How does an antibody grip a surface where greasy and charged side chains lie side by side? This site, on a TPR repeat-containing protein from Chitinophaga, is a stretch of helix flanked by loops. Its valine and leucine invite burial, but the neighbouring arginine and glutamine need polar partners if they give up their water.

The target sequence is: MLNMVLELSPNDGVAYNNRGYVKYKKNDLKEALKDIERAIKYYPANSYAFRNRALIYFAMKQPDKACVDLQRAIQLGFTPMYGNEVQELLEKHCLLNGTH

The binder is an antibody Fv, which starts as: VH: DVQLQESGPSLVKPSQTLSLTCSVTGDSIKYGLWSWIRKFPGNRLEYMGFVNNVGVTDYNPSLKSRISITRDTSKNQYYLDLNSVTTEDTATYYCANLDYGYWGQGTLVTVSA VL: DIVLTQSPATLSVTPGNSVSLSCRASQSVITALHWYQQKSHESPRLLIKYADELESGIPSRFSGSGSGTDFTLSINSVETEDFGMYFCQQGYKDPWTFGGGTKLEIK

Predicted starting complex, target first:
């Protein structure tokens, strides 16, 4: 059972992240989301998986959830690793600071 | 299994620097958000800060410039330095990785003359 | 800072009964709200992340709900091992903050 072997390691998390992104590119948003959620379960420190889930949430018209994921990607170190994409998306689409 | 263990002095005098070490086994500190959290008498928890996947830190502004979190990936350890402590810094200090739900056992640090 | 207000401060319950614990945020944290349990002399344990995602290894009698500012942790059929402190934590806006806790104790 290949799926059972894949469920409990960071390498499985990377595989699910890659498959989820492919499904996102095909506009298969619900199945993409399932794969990315599995990817995060198995590798919760993968900043790129949170970036991917944010893109899926934007495509699903759920920008609030996307903004939670973009903030998490920043916290995990996305920008030094991959560049400014997430920061730019946060600035364009999200309220980064609530003032009290 | 991943284990986090705090180590350092249990008693620190006011105005000194509190220095703690978190030793991590079972996973690499190169990846994740590696945090310090403290619990005051009366059960109030305070998030102090983290060091992330690429060694960048983020600190609670309430600690201003008193806090420093550093890491040594070759030893698989990360550190807390809290400068100019007062008796109000008396707390149980935890190291943690909240993404994986890992916490150390905690170490009580008393600040007293 | 986002203030998290937990209520009640203490909740007395007979084992077998169900309870709900409240966490209210001073401003929206969307779904970036997490729940921890801390028993006497133990470290906190993650129960629920992102409002409603049950952490692996946590009994299914625990569940979470809510979004925005109002969140609930529910325990269906409380067991004796569940007594202790419960904290909510928001991970949306820096600095991350914790609630003051709810003590769950035997009635």
């Amino acid at each position: 059972m290949l799926n059972m072997v894949l469920e409990l390691s960071p390498n499985d998390g990377v595989a699910y992240n890659n498959r989820g992104y492919v499904k996102y590119k095909k506009n298969d948003l619900k199945e993409a989301l399932k794969d990315i959620e599995r990817a995060i379960k198995y590798y919760p420190a993968n900043s790129y998986a949170f970036r991917n889930r944010a893109l899926i949430y934007f495509a699903m018209k759920q920008p609030d959830k996307a903004c939670v994921d973009l903030q998490r990607a920043i916290q995990l170190g996305f920008t030094p690793m991959y560049g400014n994409e997430v920061q730019e998306l946060l600035e364009k689409h999200c309220l980064l600071n609530g003032t009290h | 299994d991943v284990q986090l263990q705090e180590s350092g002095p249990s008693l620190v005098k006011p105005s000194q620097t509190l220095s703690l070490t978190c030793s991590v086994t079972g996973d690499s500190i190169k990846y994740g958000l590696w945090s310090w959290i403290r619990k005051f008498p009366g059960n109030r928890l305070e998030y102090m800060g983290f060091v992330n996947n690429v060694g960048v830190t983020d600190y609670n502004p309430s600690l201003k410039s008193r806090i420093s979190i550093t890491r040594d990936t070759s030893k698989n350890q990360y550190y807390l330095d809290l400068n100019s402590v007062t008796t109000e810094d008396t707390a149980t200090y935890y190291c943690a990785n909240l993404d994986y739900g890992y916490w150390g056992q905690g170490t009580l640090v008393t600040v007293s003359a | 800072d986002i203030v998290l207000t937990q209520s009640p401060a203490t909740l007395s319950v007979t084992p077998g009964n169900s309870v709900s614990l409240s966490c209210r945020a001073s401003q929206s944290v969307i779904t970036a709200l997490h729940w921890y349990q801390q028993k006497s002399h133990e470290s906190p344990r993650l129960l629920i992340k992102y409002a409603d995602e049950l952490e692996s290894g946590i009994p299914s009698r625990f569940s979470g709900s809510g979004s925005g500012t109002d969140f609930t942790l529910s325990i269906n059929s409380v067991e004796t091992e569940d007594f202790g402190m419960y904290f909510c934590q928001q991970g949306y806006k820096d600095p991350w903050t914790f609630g003051g806790g709810t003590k769950l104790e035997i009635k």

Numbering runs sequentially along each chain, with no antibody scheme. Every structure and outcome here comes from computation, not from experiment.

At the start, the heavy chain covers target Gln75 and Leu76 and forms a salt bridge with Arg72, while the light chain gathers around target Val68. Each trial modifies the current lead, the best design so far, and is compared with it.

Problem: Would I regret ordering heavy-chain F50L?

Solution: Probably; predicted binding gets worse. Heavy-chain Phe50, in CDR-H2, rests against target Gln75, and the leucine variant has no reliable pose. A flat ring may support the glutamine better than a smaller, branched side chain does.

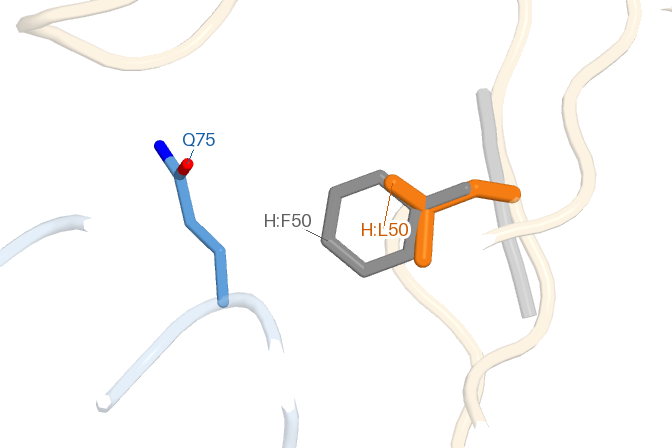
Heavy-chain F50L beside target Gln75, with the old side chain gray, the new one orange and the target blue. Here and below, any dashes link polar atoms that lie close in one sampled model; the text follows the consensus of the predictions, so the two can differ.

Problem: What affinity change is expected from heavy-chain Y31V+L33Y?

Solution: A decrease. In CDR-H1, Tyr31 grazes target Tyr43, while Leu33 lies against target Gln75 and Leu76. A tyrosine could crowd the leucine's spot, but the variant's placement is uncertain and either replacement may be responsible.

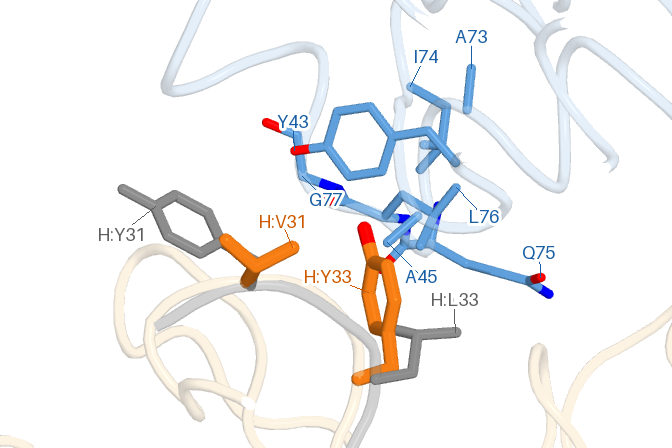
Heavy-chain Y31V+L33Y overlaid on the current lead's pose, near target Tyr43, Gln75 and Leu76.

Problem: In short, what does light-chain Y92R do to binding?

Solution: It reduces predicted binding. Tyr92, in CDR-L3, covers target Val68. With arginine, no dependable arrangement emerges, plausibly because a flexible, charged side chain is a poorer neighbour for valine than an aromatic ring.

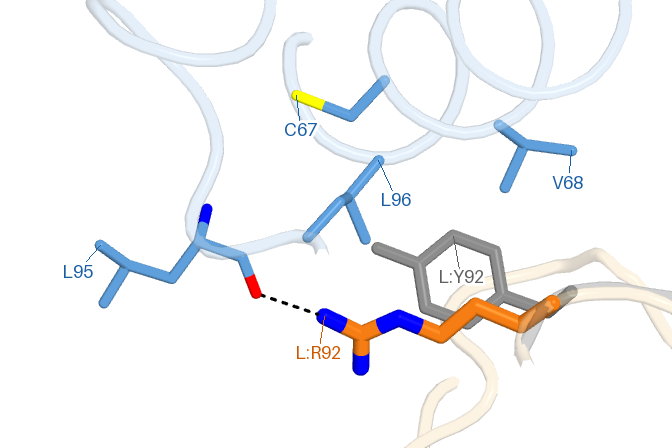
Light-chain Y92R with target Cys67, Val68, Leu95 and Leu96.

Problem: Frankly, is heavy-chain N53F bad news for binding?

Solution: Yes, modelled binding suffers. Asn53, in CDR-H2, hydrogen-bonds to the backbone of target Ala45 and Leu76 and nestles against that leucine. Phenylalanine cannot make those bonds, and its bulk may not fit so near the backbone. Without a trustworthy pose, that remains an inference.

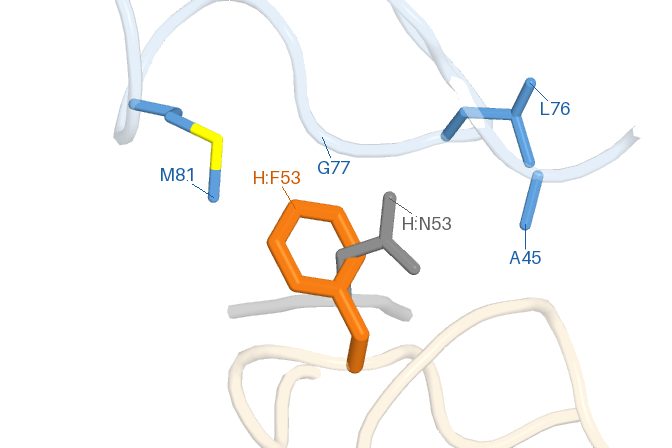
Heavy-chain N53F among target Ala45, Leu76, Gly77 and Met81.

Problem: Is heavy-chain N53S + light-chain V29R an order I'd regret?

Solution: Probably; computed binding weakens. Serine may be too short to reproduce the contacts of heavy-chain Asn53, and arginine adds bulk and charge where Val29, in CDR-L1, only brushes target Val68. The variant cannot be placed reliably, and the two effects cannot be separated.

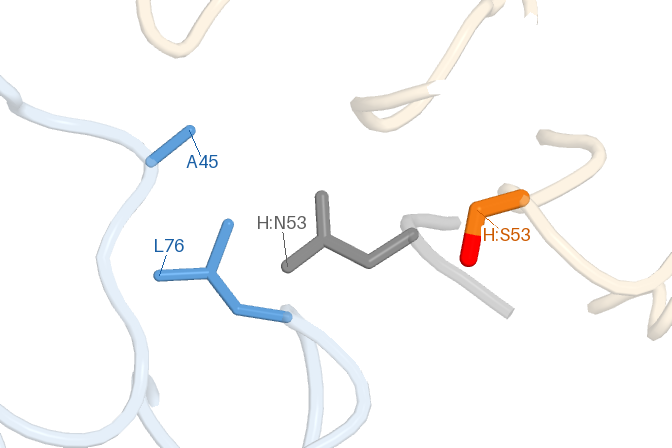
Heavy-chain N53S overlaid on the current lead's pose, beside target Ala45 and Leu76.

Problem: How is affinity expected to move with heavy-chain Y31R?

Solution: Upward. Where heavy-chain Tyr31 hardly reaches target Tyr43, arginine settles against it. Its long chain and flat, positive tip suit an aromatic partner, which may explain the gain. Y31R is carried forward in the current lead.

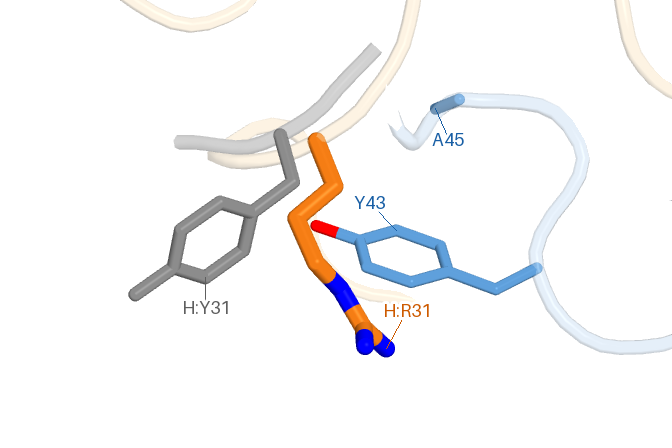
Heavy-chain Y31R with target Tyr43 and Ala45.

Problem: What is the binding consequence of heavy-chain D99W + light-chain K93R?

Solution: Greatly reduced binding is predicted. Asp99, in CDR-H3, makes the salt bridge to target Arg72, whereas Lys93, in CDR-L3, merely skims target Thr99. No clear pose remains. Trading the acid for a large neutral ring seems the likelier cause, though it is not tested alone.

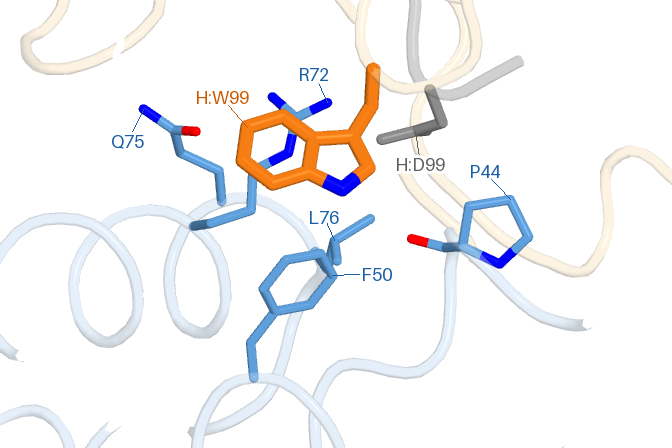
Heavy-chain D99W overlaid on the current lead's pose, near target Pro44, Arg72 and Leu76.

Problem: Honestly, does heavy-chain V54P + light-chain G91I spell trouble?

Solution: Yes, predicted binding suffers badly. Val54, in CDR-H2, leans on target Pro80, and Gly91, in CDR-L3, makes a backbone hydrogen bond to target Gln75. Proline restricts a backbone and isoleucine needs far more room than glycine, so either could distort its loop. The pose is too uncertain to say which.

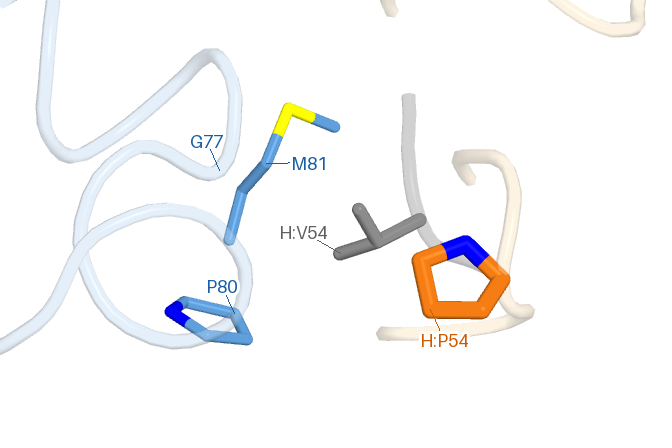
Heavy-chain V54P overlaid on the current lead's pose, by target Gly77, Pro80 and Met81.

Problem: Would I be sorry to order heavy-chain D99I + light-chain A32I?

Solution: Probably; modelled binding gets much worse, with no settled pose. Isoleucine cannot replace the salt bridge from heavy-chain Asp99 to target Arg72. Light-chain Ala32, at the fringe of target Val68, also grows bulkier. Another steep loss without the aspartate suggests that its charge matters, although both trials include a second replacement.

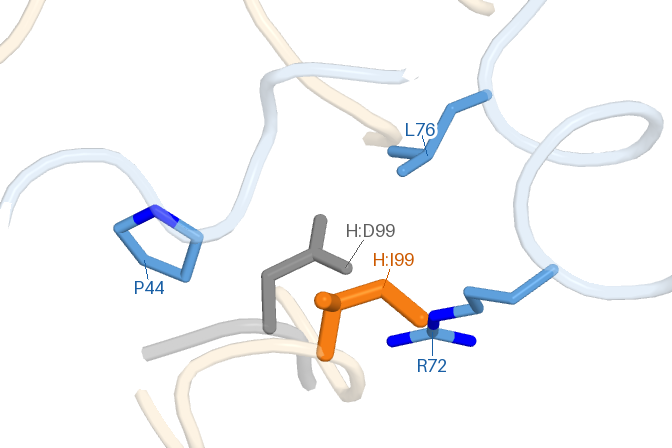
Heavy-chain D99I overlaid on the current lead's pose, with target Pro44, Arg72 and Leu76.

Problem: What is the expected affinity change for heavy-chain V56Q + light-chain I30L?

Solution: An increase. Val56, in CDR-H2, has no lasting contact, but the longer glutamine reaches target Pro80. In CDR-L1, Leu30 keeps isoleucine's contacts with target Asp64 and Val68, and light-chain Ala32 now closes onto Val68 too. Either chain could supply the gain, and both replacements join the current lead.

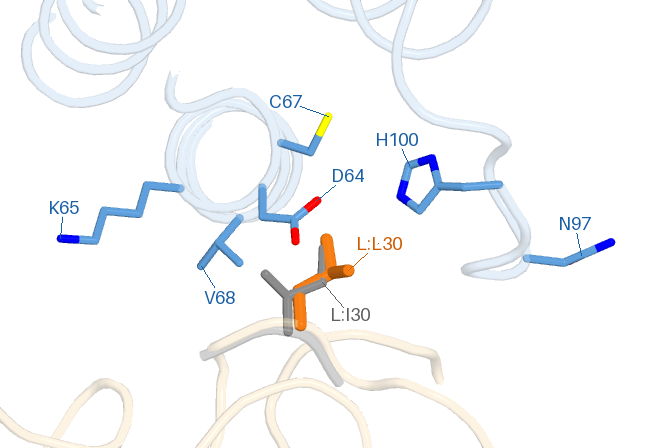
Light-chain I30L with target residues including Asp64, Cys67 and Val68.

Problem: How would you sum up heavy-chain L33I + light-chain G91S?

Solution: Predicted binding is essentially unaltered. Heavy-chain Ile33 still meets target Gln75 and Leu76, and light-chain Ser91 keeps the backbone bond to Gln75. Heavy-chain Val54 picks up target Met81, while heavy-chain Asn52 slips off Leu76. These shifts may offset each other, and neither replacement is kept.

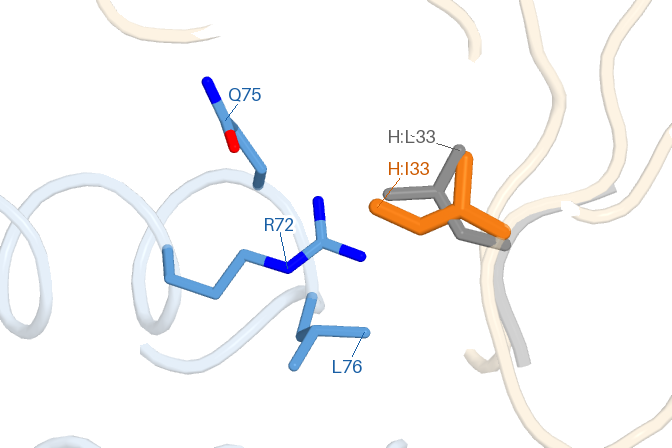
Heavy-chain L33I beside target Arg72, Gln75 and Leu76.

Problem: Plainly put, is heavy-chain V54T + light-chain L30N bad news?

Solution: Yes, computed binding falls sharply. Heavy-chain Thr54 retains target Pro80 and adds Gly77. Light-chain Asn30 still touches target Val68 but loses Asp64, and light-chain Ala32 comes away from Val68. Both replacements make a hydrophobic contact more polar; the lost packing points tentatively to the light chain.

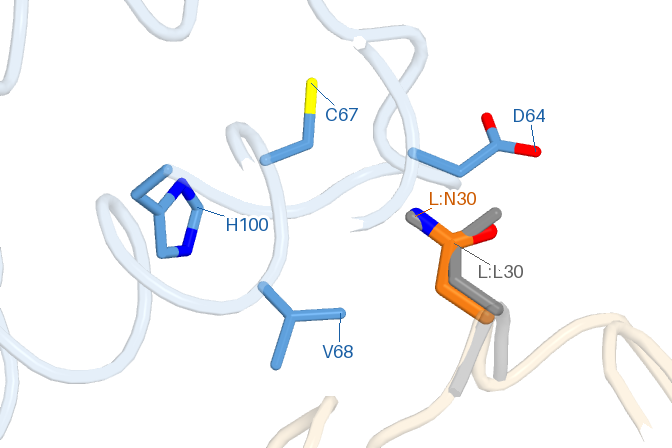
Light-chain L30N with target Asp64, Cys67, Val68 and His100.

Problem: Would ordering light-chain G91S+P95S be cause for regret?

Solution: No, it improves predicted binding. Ser91 preserves the backbone bond to target Gln75 and adds a hydrogen bond to target Arg72, while light-chain Tyr92 gains contact with target Cys67. Light-chain position 95 has no steady contact before or after. Since G91S brings no gain alongside heavy-chain L33I, removing the proline may help CDR-L3 adjust, but neither replacement is isolated. Both enter the current lead.

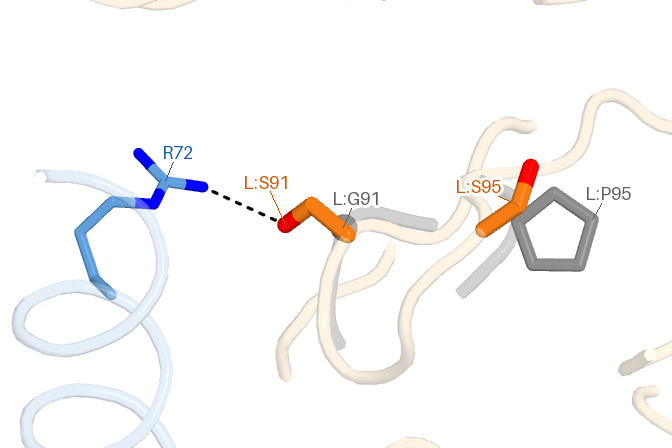
Light-chain G91S+P95S with target Arg72.

Problem: What should we expect of affinity with heavy-chain K30R+N53P?

Solution: No change to speak of. Heavy-chain Lys30 has no regular partner, and arginine there just grazes target Ala45. Pro53 stays against target Leu76 but gives up both of asparagine's hydrogen bonds. Heavy-chain Val54 loses target Pro80, while heavy-chain Arg31 gains a bond to the backbone of target Tyr42, perhaps compensating. The asparagine's bonds thus look dispensable in this setting. The current lead stands.

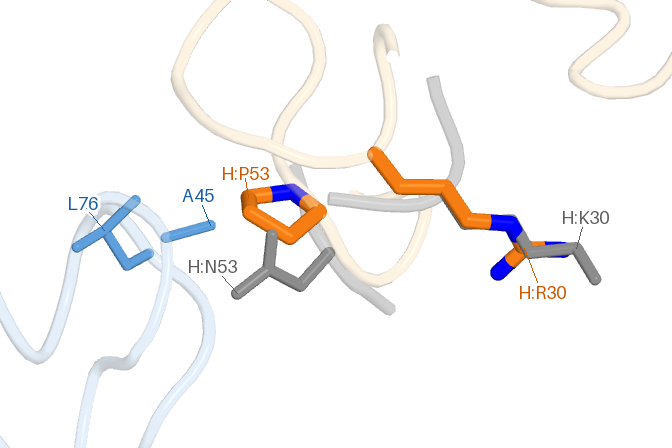
Heavy-chain K30R+N53P near target Ala45 and Leu76.

Problem: What is the upshot of heavy-chain L33I+Y100A for binding?

Solution: Modelled binding is about the same. Ile33 holds target Gln75 and Leu76 but drops leucine's contact with Arg72, and Ala100, in CDR-H3, loses tyrosine's contact with target Pro44. Heavy-chain Phe50 and Asn52 stop packing against target Gln75 and Leu76 respectively, and light-chain Ser91 loses its bond to Arg72. The contacts do not explain why this costs so little. The pair is not adopted.

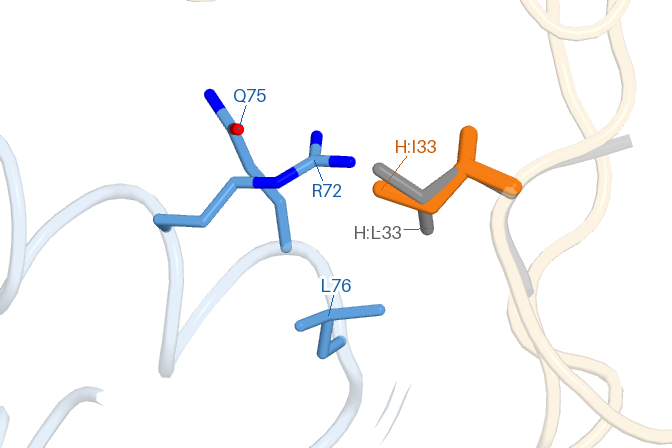
Heavy-chain L33I with target Arg72, Gln75 and Leu76.

Problem: Candidly, is heavy-chain K30R alone bad news?

Solution: No, the prediction is neutral, and the current lead stays. Neither lysine nor arginine at this CDR-H1 position engages the target steadily. The bond from light-chain Ser91 to target Arg72 disappears again, suggesting that it is not the whole reason for the earlier gain.

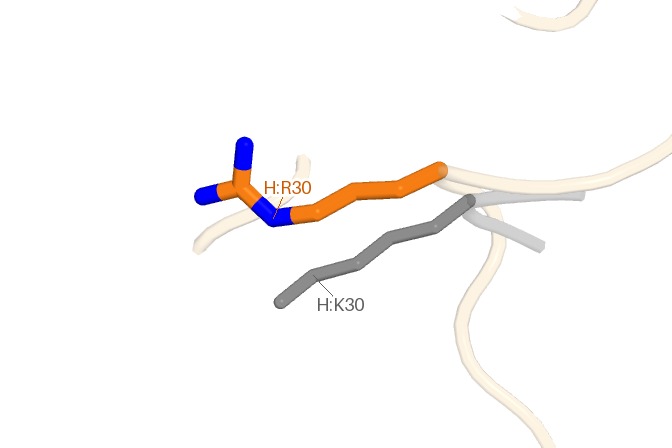
Heavy-chain K30R, with no target residue near enough to draw.

The best design overall combines heavy-chain Y31R+V56Q with light-chain I30L+G91S+P95S. It is predicted to bind far better than the start, with a confidently modelled interface.

Its sequence is: VH: DVQLQESGPSLVKPSQTLSLTCSVTGDSIKRGLWSWIRKFPGNRLEYMGFVNNVGQTDYNPSLKSRISITRDTSKNQYYLDLNSVTTEDTATYYCANLDYGYWGQGTLVTVSA VL: DIVLTQSPATLSVTPGNSVSLSCRASQSVLTALHWYQQKSHESPRLLIKYADELESGIPSRFSGSGSGTDFTLSINSVETEDFGMYFCQQSYKDSWTFGGGTKLEIK

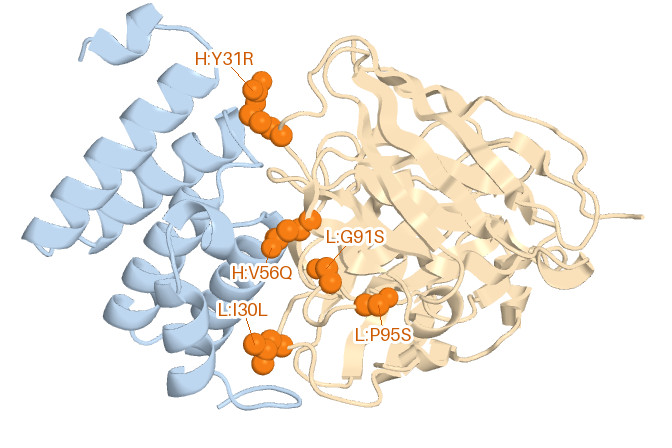
The final complex, with the target pale blue, the binder pale orange and side chains that differ from the start as orange spheres.

So what does this target want? At the centre, the predictions favor an acid at heavy-chain 99 facing target Arg72, and an aromatic ring at heavy-chain 50 against target Gln75. That glutamine also receives packing from light-chain Trp96 and backbone hydrogen bonds involving heavy-chain Asn52 and light-chain 91. Leucine or isoleucine suits heavy-chain 33, and a compact asparagine or proline fits heavy-chain 53, both beside target Leu76.

Around target Val68, they favor hydrophobic cover from light-chain Leu30, Ala32, Tyr50 and Tyr92. Light-chain 91 fares best when small, particularly as serine paired with Ser95. At the edges, long side chains appear useful: heavy-chain Arg31 against target Tyr43 and, less certainly, heavy-chain Gln56 against target Pro80.

The predictions disfavor leucine at heavy-chain 50, phenylalanine at heavy-chain 53 and arginine at light-chain 92. On the weaker evidence of paired replacements, they also argue against removing the charge of heavy-chain Asp99, adding bulk at heavy-chain 33 or light-chain 91, and making light-chain 30 polar.